# Mutating a minibinder against archaeal ribosomal protein eL18

A proline sat in a loop of the target, just after an aspartate and a histidine, offering a small, rigid ring for a binder to lean on. The target was eL18, a protein of the large ribosomal subunit in Archaea, and its partner was a 64-residue minibinder.

Target sequence: MARKKRVNQALYDASIKLRILGKKGGGKIWTVLADMLLLPKRRRVCVNVLKINRETSPGETVAVAGKVLGNGSIDHPVTVSAYSFSSAARRKILDAGGRCISLEELAKENPKGSNIRVIR

Starting binder: SREEELLAVLEKLYQKYKRTGDERIKEDFLRNLIFLGRKYKSPRATAVYQKYKAEFPEEVAAAQ

Folding the sequences together gives this model.
């Protein structure tokens, strides 16, 4: 079934995968994140590493239903799950001992969605 | 301090890995260990780094 006016089929596909994983695993967070991915362009989530640094402690896991950008610094290890990462954001997160994974990967690792901080 | 928080996280991950055998927890532990050794040069951080490196020498070498 074709979806007219969608300029980003990958966002739609990612949203569908998350809904399936949330239904299968029982974690309502995955449905919430899937809905956030499909927000209108002007409302889509965009989070800089500065905010992640400010709102987390070492070893935490965060989920961003959107793009992670590289403004600011991050000084501790965080597992960051997002739809996409800028190259600067990925480098900074990895240099701080963290991890960059897709939302699908996190949902497979943690189907119930426990102990995940959603940052928007 | 960030160093003290990281040392606490390392201990938690190590004990969880020993309890469960979960390879993903081992990977998380090793990533935090390598960051500790790179970032912190205090006597305590260095001692903790060397202790765990001695237990996982091949894994630490492969990551660095």
């Amino acid at each position: 079934m074709a979806r007219k006016k969608r300029v980003n089929q990958a966002l739609y596909d990612a949203s569908i995968k998350l809904r399936i994983l949330g239904k299968k695993g029982g974690g309502k967070i995955w449905t919430v994140l899937a809905d956030m991915l499909l927000l209108p362009k002007r409302r889509r989530v965009c989070v800089n590493v500065l905010k992640i640094n400010r709102e987390t402690s070492p070893g935490e896991t965060v989920a961003v239903a959107g793009k992670v950008l590289g403004n600011g610094s991050i000084d501790h290890p965080v597992t960051v799950s997002a739809y996409s990462f800028s190259s600067a954001a990925r480098r900074k997160i990895l240099d701080a001992g963290g991890r960059c994974i897709s939302l699908e990967e996190l949902a497979k690792e943690n189907p119930k969605g426990s102990n995940i901080r959603v940052i928007r | 301090s960030r160093e003290e928080e990281l040392l606490a996280v390392l201990e938690k991950l190590y004990q969880k890995y020993k309890r469960t055998g979960d390879e993903r927890i081992k990977e998380d532990f090793l990533r935090n260990l390598i960051f500790l050794g790179r970032k912190y040069k205090s006597p305590r951080a260095t001692a903790v780094y060397q202790k765990y490196k001695a237990e996982f020498p091949e894994e630490v070498a492969a990551a660095q």

That proline was Pro77, and the binder's Leu6, Asn32 and Phe35 all began against it. The binder's first helix also lay along the target's Pro58, while its second reached the target's Asp95 to Arg99 and Glu109. Every structure here was computed, and every verdict on binding came from a prediction, not a measurement. Each trial mutated the best design so far, the incumbent.

Trial 1. Once glutamate 5 went to glutamine, isoleucine 25 to valine and isoleucine 34 to arginine, the predicted interaction with the target was strengthened. Gln5, in the first helix, rested on the target's Pro58 as glutamate had, but without the charge. Positions 25 and 34, in the second helix, made no lasting target contact before or after. The contacts did not explain the gain, but all three mutations were carried forward.

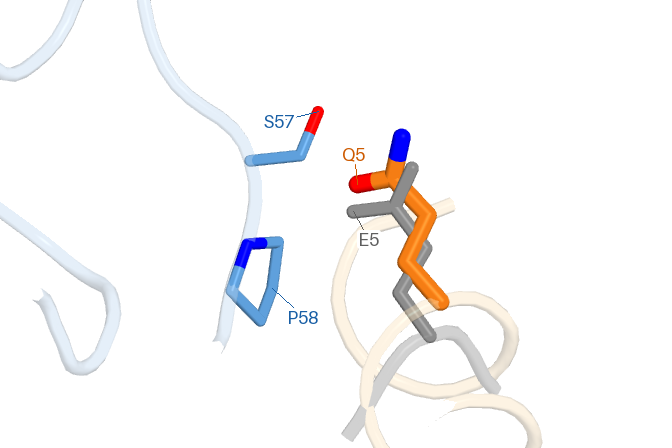
Glutamate 5 to glutamine beside the target's Ser57 and Pro58, with the old side chain gray, the new one orange and target residues blue. These views use one predicted model apiece and draw its polar contacts as dashes; the text counts only contacts that most of the models share.

Trial 2. With valine 9 to leucine and valine 60 to phenylalanine, modelled engagement with the target intensified. In the incumbent, Val9 touched the target's Gly59, whereas the longer leucine reached Pro58 as well. Extra nonpolar packing was a plausible cause, though the loop mutation at 60, which had no regular target contact, could not be ruled out. Both joined the incumbent.

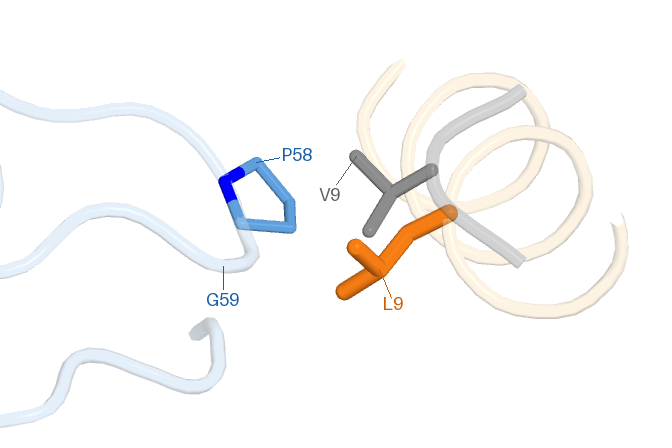
Valine 9 to leucine, with the target's Pro58 and Gly59.

Trial 3. When the binder acquired phenylalanine 35 to leucine, the complex was predicted to be much less stable. From the second helix, Phe35 had covered the target's His76, Pro77, Ala96 and Gly97, bridging two stretches of chain. The leucine variant could not be placed reliably, suggesting that a branched hydrophobic group was a poor substitute for a broad ring.

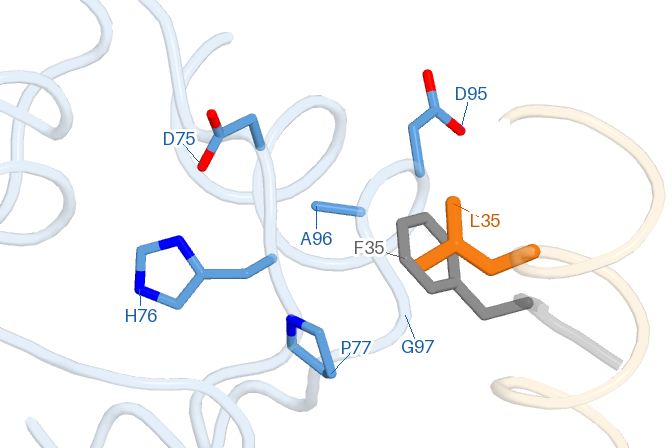
Phenylalanine 35 to leucine, near the target's His76, Pro77, Ala96 and Gly97.

Trial 4. When phenylalanine 35 to alanine was put into the binder, predicted affinity fell steeply. Again no dependable binding arrangement emerged. A lone methyl group presumably left most of the target's Pro77 and Ala96 patch uncovered, and the incumbent kept its phenylalanine.

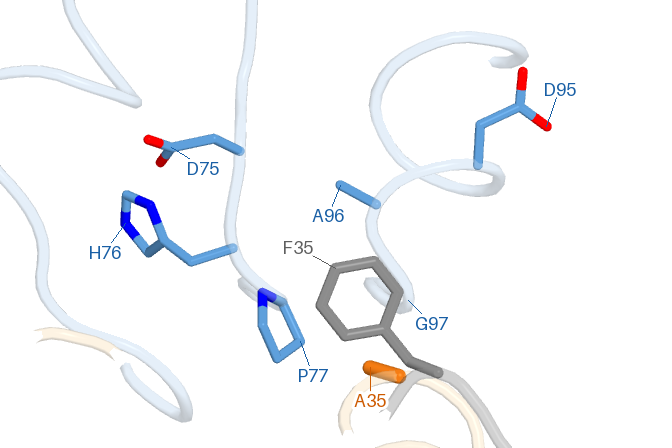
Phenylalanine 35 to alanine, facing the target's Pro77, Ala96 and Gly97.

Trial 5. Glutamine 5 to leucine, aspartate 28 to histidine and phenylalanine 35 to tyrosine together appeared highly detrimental to predicted binding. Gln5 had lain on the target's Pro58, Asp28 had grazed its Arg99, and Phe35 had covered the Pro77 patch. The variant's position on the target was uncertain, and no single mutation could be blamed.

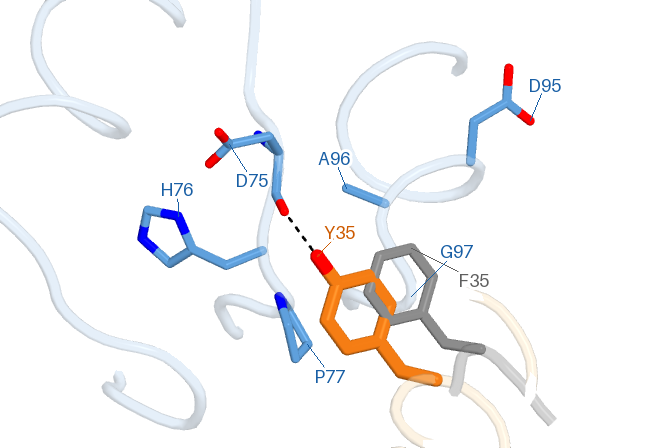
Phenylalanine 35 to tyrosine, with the target's Asp75 to Pro77 and Asp95 to Gly97.

Trial 6. Against the incumbent, the variant with arginine 24 to valine and phenylalanine 35 to tyrosine lost heavily on predicted affinity. Tyr35 kept the ring's packing and added a hydrogen bond to the backbone of the target's Asp75. Val24, however, gave up arginine's salt bridge to the target's Glu109. The lost charge pair, the cost of taking a hydroxyl out of water, or both may have been responsible.

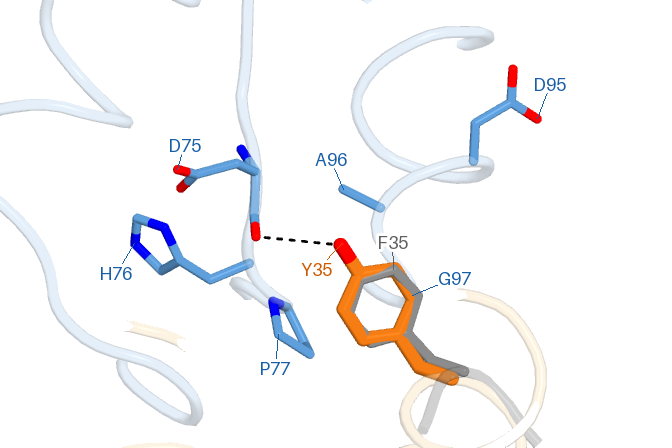
Phenylalanine 35 to tyrosine, beside the target's Asp75, His76 and Pro77.

Trial 7. Once asparagine 32 was mutated to tyrosine, the computed interaction was greatly strengthened. Asn32, in the second helix, had touched only the target's Pro77. Tyrosine spanned Pro77 and Gly59, while the binder's Leu9 let go of Gly59. Aromatic faces pack well against proline rings and the exposed backbone of glycine, which probably explained the gain. Tyr32 entered the incumbent.

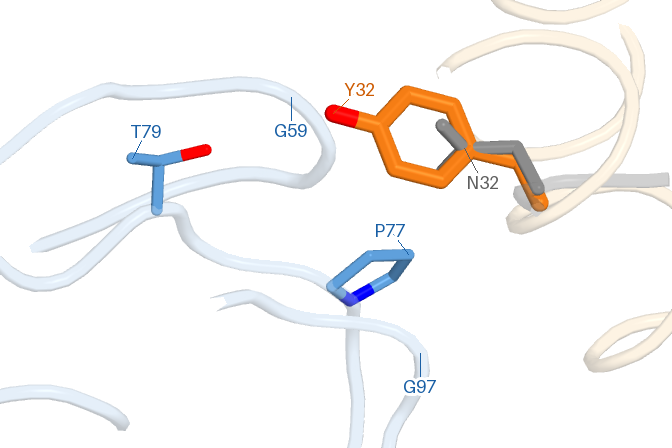
Asparagine 32 to tyrosine, with the target's Gly59, Pro77 and Thr79.

Trial 8. With arginine 31 to phenylalanine and tyrosine 32 to aspartate, predicted engagement faded sharply. Arg31 had hydrogen-bonded to the backbone of the target's Gly97 and lain against Arg99, despite their like charges. Phenylalanine could not supply that bond, and aspartate removed the ring over the target's Pro77. Either might have mattered, as the variant had no trustworthy placement.

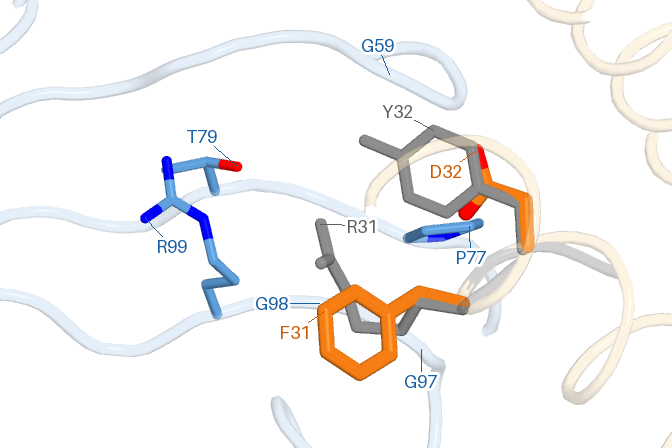
Arginine 31 to phenylalanine and tyrosine 32 to aspartate, laid onto the earlier design's pose near the target's Pro77, Gly97 and Arg99.

Trial 9. Given tyrosine 32 to glutamate alone, the modelled complex was far less stable. Glu32 still touched the target's Pro77 but not Gly59, which the binder's Leu9 regained. The binder's Arg2 also lost its hydrogen bond to the backbone of the target's Thr56. Like asparagine, glutamate probably covered too little of this surface, and it brought a charge to a largely nonpolar spot.

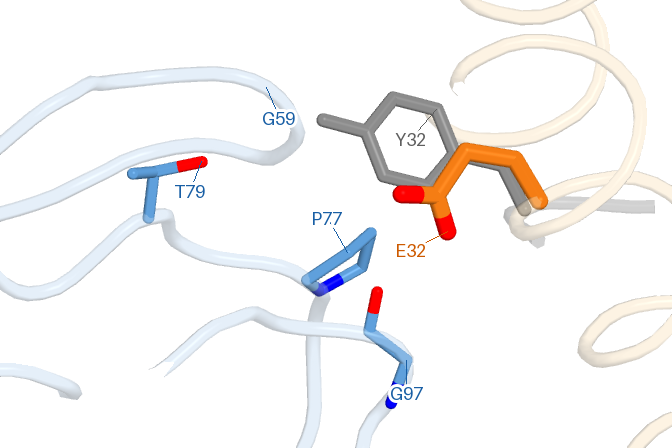
Tyrosine 32 to glutamate, next to the target's Gly59 and Pro77.

Trial 10. When serine 42 to aspartate and glutamate 59 to aspartate went into the binder, predicted affinity held about level. Both positions lay in binder loops and had no persistent target contact in either form, which fitted the outcome. The incumbent stayed.

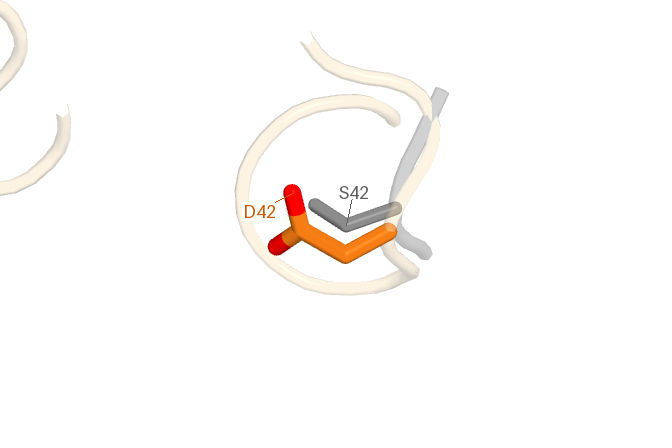
Serine 42 to aspartate, with no target residue close enough to be drawn.

Trial 11. Arginine 2 to asparagine, glutamine 5 to leucine and arginine 24 to aspartate appeared very damaging to computed binding. Arg2 had formed a salt bridge with the target's Asp75 and hydrogen bonds to His76 and the backbones of Asn53 and Thr56. The short, neutral Asn2 retained only packing on the target's Pro58, where Leu5 also sat. Asp24 lost the salt bridge to the target's Glu109. The missing polar contacts were the likely cost, though their shares could not be separated.

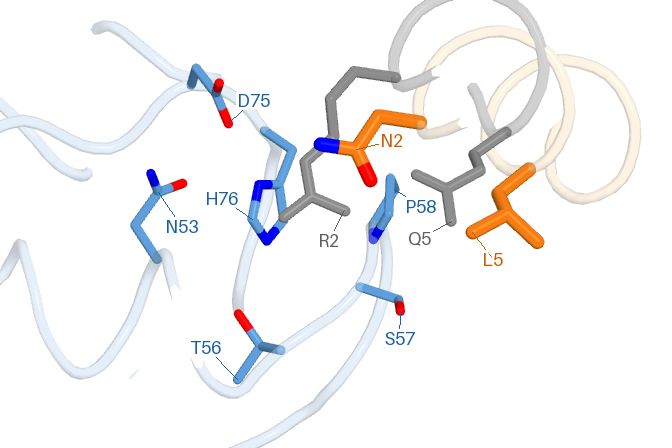
Arginine 2 to asparagine and glutamine 5 to leucine, near the target's Asn53, Thr56, Pro58, Asp75 and His76.

Trial 12. Against the incumbent, the variant with phenylalanine 35 to leucine and lysine 39 to tyrosine lost by a wide margin on predicted affinity. Lys39 had only brushed the target's Asp75. As with Leu35 alone, no convincing complex formed, so a ring one helical turn away apparently did not replace the ring at 35.

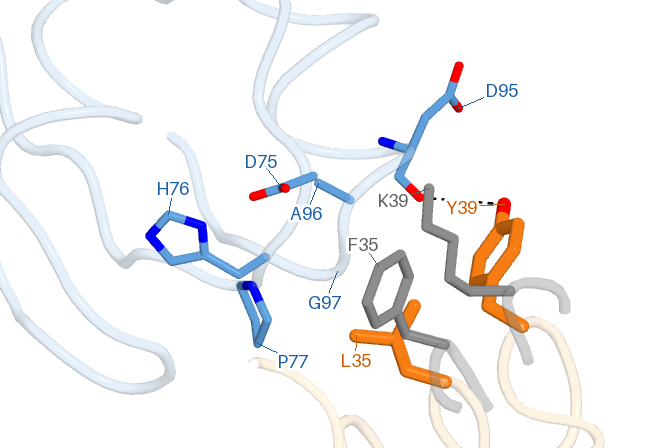
Phenylalanine 35 to leucine and lysine 39 to tyrosine, with the target's Asp75, His76 and Pro77.

Trial 13. Once glutamine 5 was mutated to arginine, the predicted interaction was severely undermined. Arg5 stayed on the target's Pro58 and gained a hydrogen bond to Ser57, but the binder's Arg2 came off Pro58. A second long, positive side chain may have crowded or repelled Arg2, although the contacts hardly accounted for so large a drop.

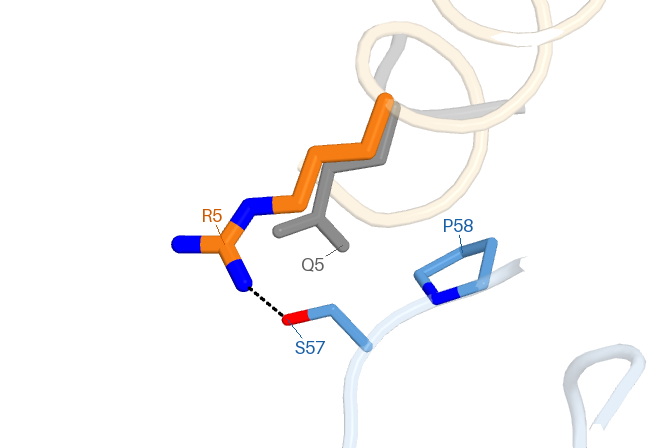
Glutamine 5 to arginine, beside the target's Ser57 and Pro58.

Trial 14. With arginine 2 to lysine, leucine 6 to valine and tyrosine 40 to glutamate, modelled engagement faded badly. Lys2 preserved the salt bridge to the target's Asp75 but none of arginine's hydrogen bonds to Asn53, Thr56 and His76. Val6 touched the target's Pro58 instead of Pro77, and the loop residue at 40 lost a faint contact with Asp75. Charge alone may not have sufficed at position 2, but the other mutations clouded that reading.

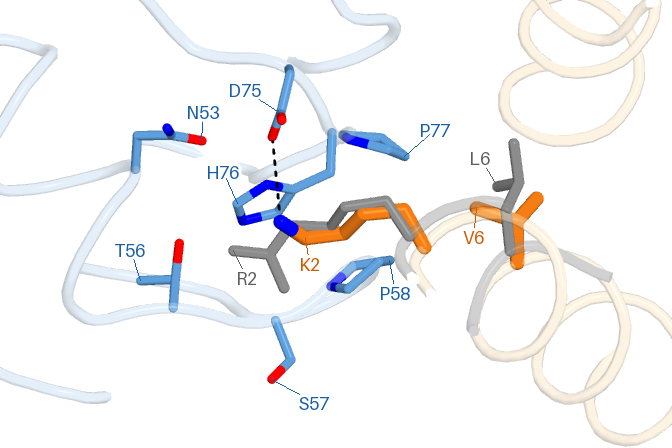
Arginine 2 to lysine and leucine 6 to valine, with the target's Thr56, Pro58, Asp75, His76 and Pro77.

Trial 15. When the binder acquired glutamine 5 to lysine and phenylalanine 35 to alanine, the complex was predicted to be much less stable. Lys5 hydrogen-bonded to the target's Ser57, while Ala35 merely skimmed Ala96 and Gly97. The binder's Arg2 traded contacts with the target's Thr56 and Pro58 for another bond to Asn53, and its Arg38 gained a salt bridge to the target's Asp95. The new polar contacts apparently could not make up for the ring.

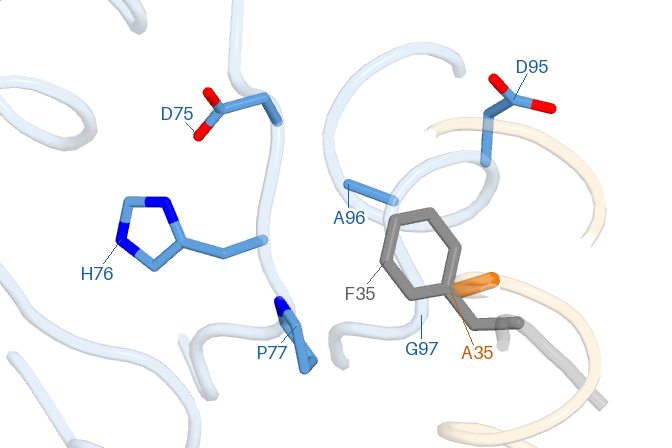
Phenylalanine 35 to alanine, near the target's Pro77, Asp95, Ala96 and Gly97.

Trial 16. When phenylalanine 35 to histidine was put into the binder, predicted affinity fell, though less drastically than with leucine or alanine. His35 held on to the target's Pro77 and Ala96 and hydrogen-bonded to the Ala96 backbone, but no longer reached His76 or Gly97. A smaller, more polar ring seemed to do only part of phenylalanine's job.

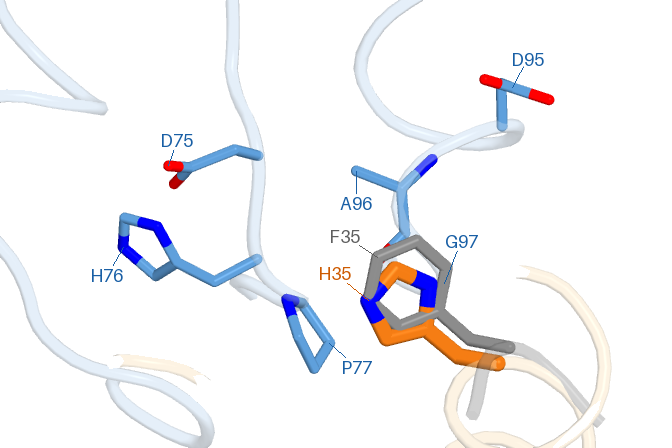
Phenylalanine 35 to histidine, with the target's His76, Pro77, Ala96 and Gly97.

Trial 17. Leucine 9 to glutamine and phenylalanine 35 to glutamine appeared strongly detrimental to predicted binding. Both put flexible amides where nonpolar side chains had covered the target's prolines, Pro58 and Pro77 respectively. The variant could not be positioned with confidence, in keeping with a need for hydrophobic packing at one or both sites.

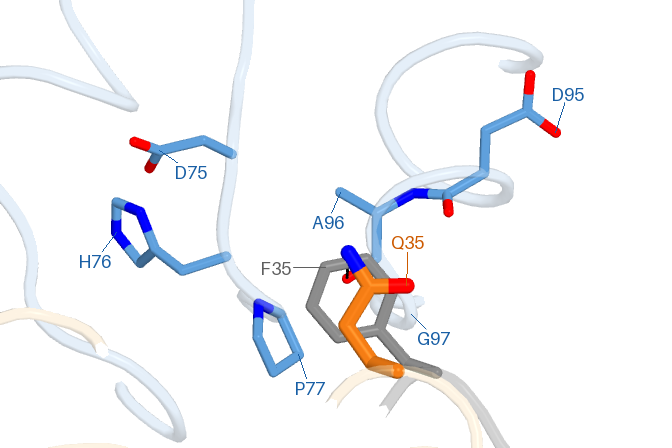
Phenylalanine 35 to glutamine, facing the target's His76, Pro77 and Ala96.

The best design overall came from trial 7. It carried Gln5, Leu9, Val25, Tyr32, Arg34 and Phe60, had a confidently modelled interface, and was predicted to bind far better than the starting binder.

Final binder: SREEQLLALLEKLYQKYKRTGDERVKEDFLRYLRFLGRKYKSPRATAVYQKYKAEFPEEFAAAQ

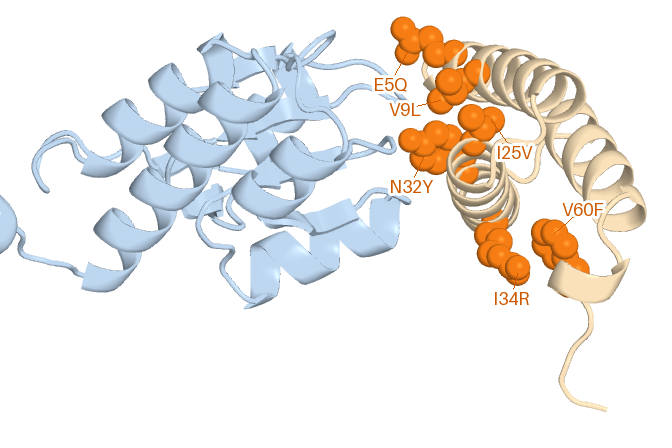
The final complex, with the target pale blue, the binder pale orange and side chains that differ from the start as orange spheres.

The predictions most clearly favored two aromatic rings around the target's Pro77: phenylalanine at binder position 35, reaching across to Ala96 and Gly97, and tyrosine at 32, extending to Gly59. With less direct evidence, they favored leucines at binder positions 6 and 9 against the target's prolines, and neutral glutamine at 5.

Around that core, they favored keeping the binder's arginines, although none was tested alone: Arg2 for the target's Asp75, His76 and nearby backbone, Arg24 for Glu109, and Arg31 for the Gly97 backbone. The binder's Arg38, bonded to the backbone of the target's Asp95, was never mutated. The changes to avoid were smaller or more polar side chains at 35, acidic ones at 32 and arginine at 5, even where they offered a new hydrogen bond.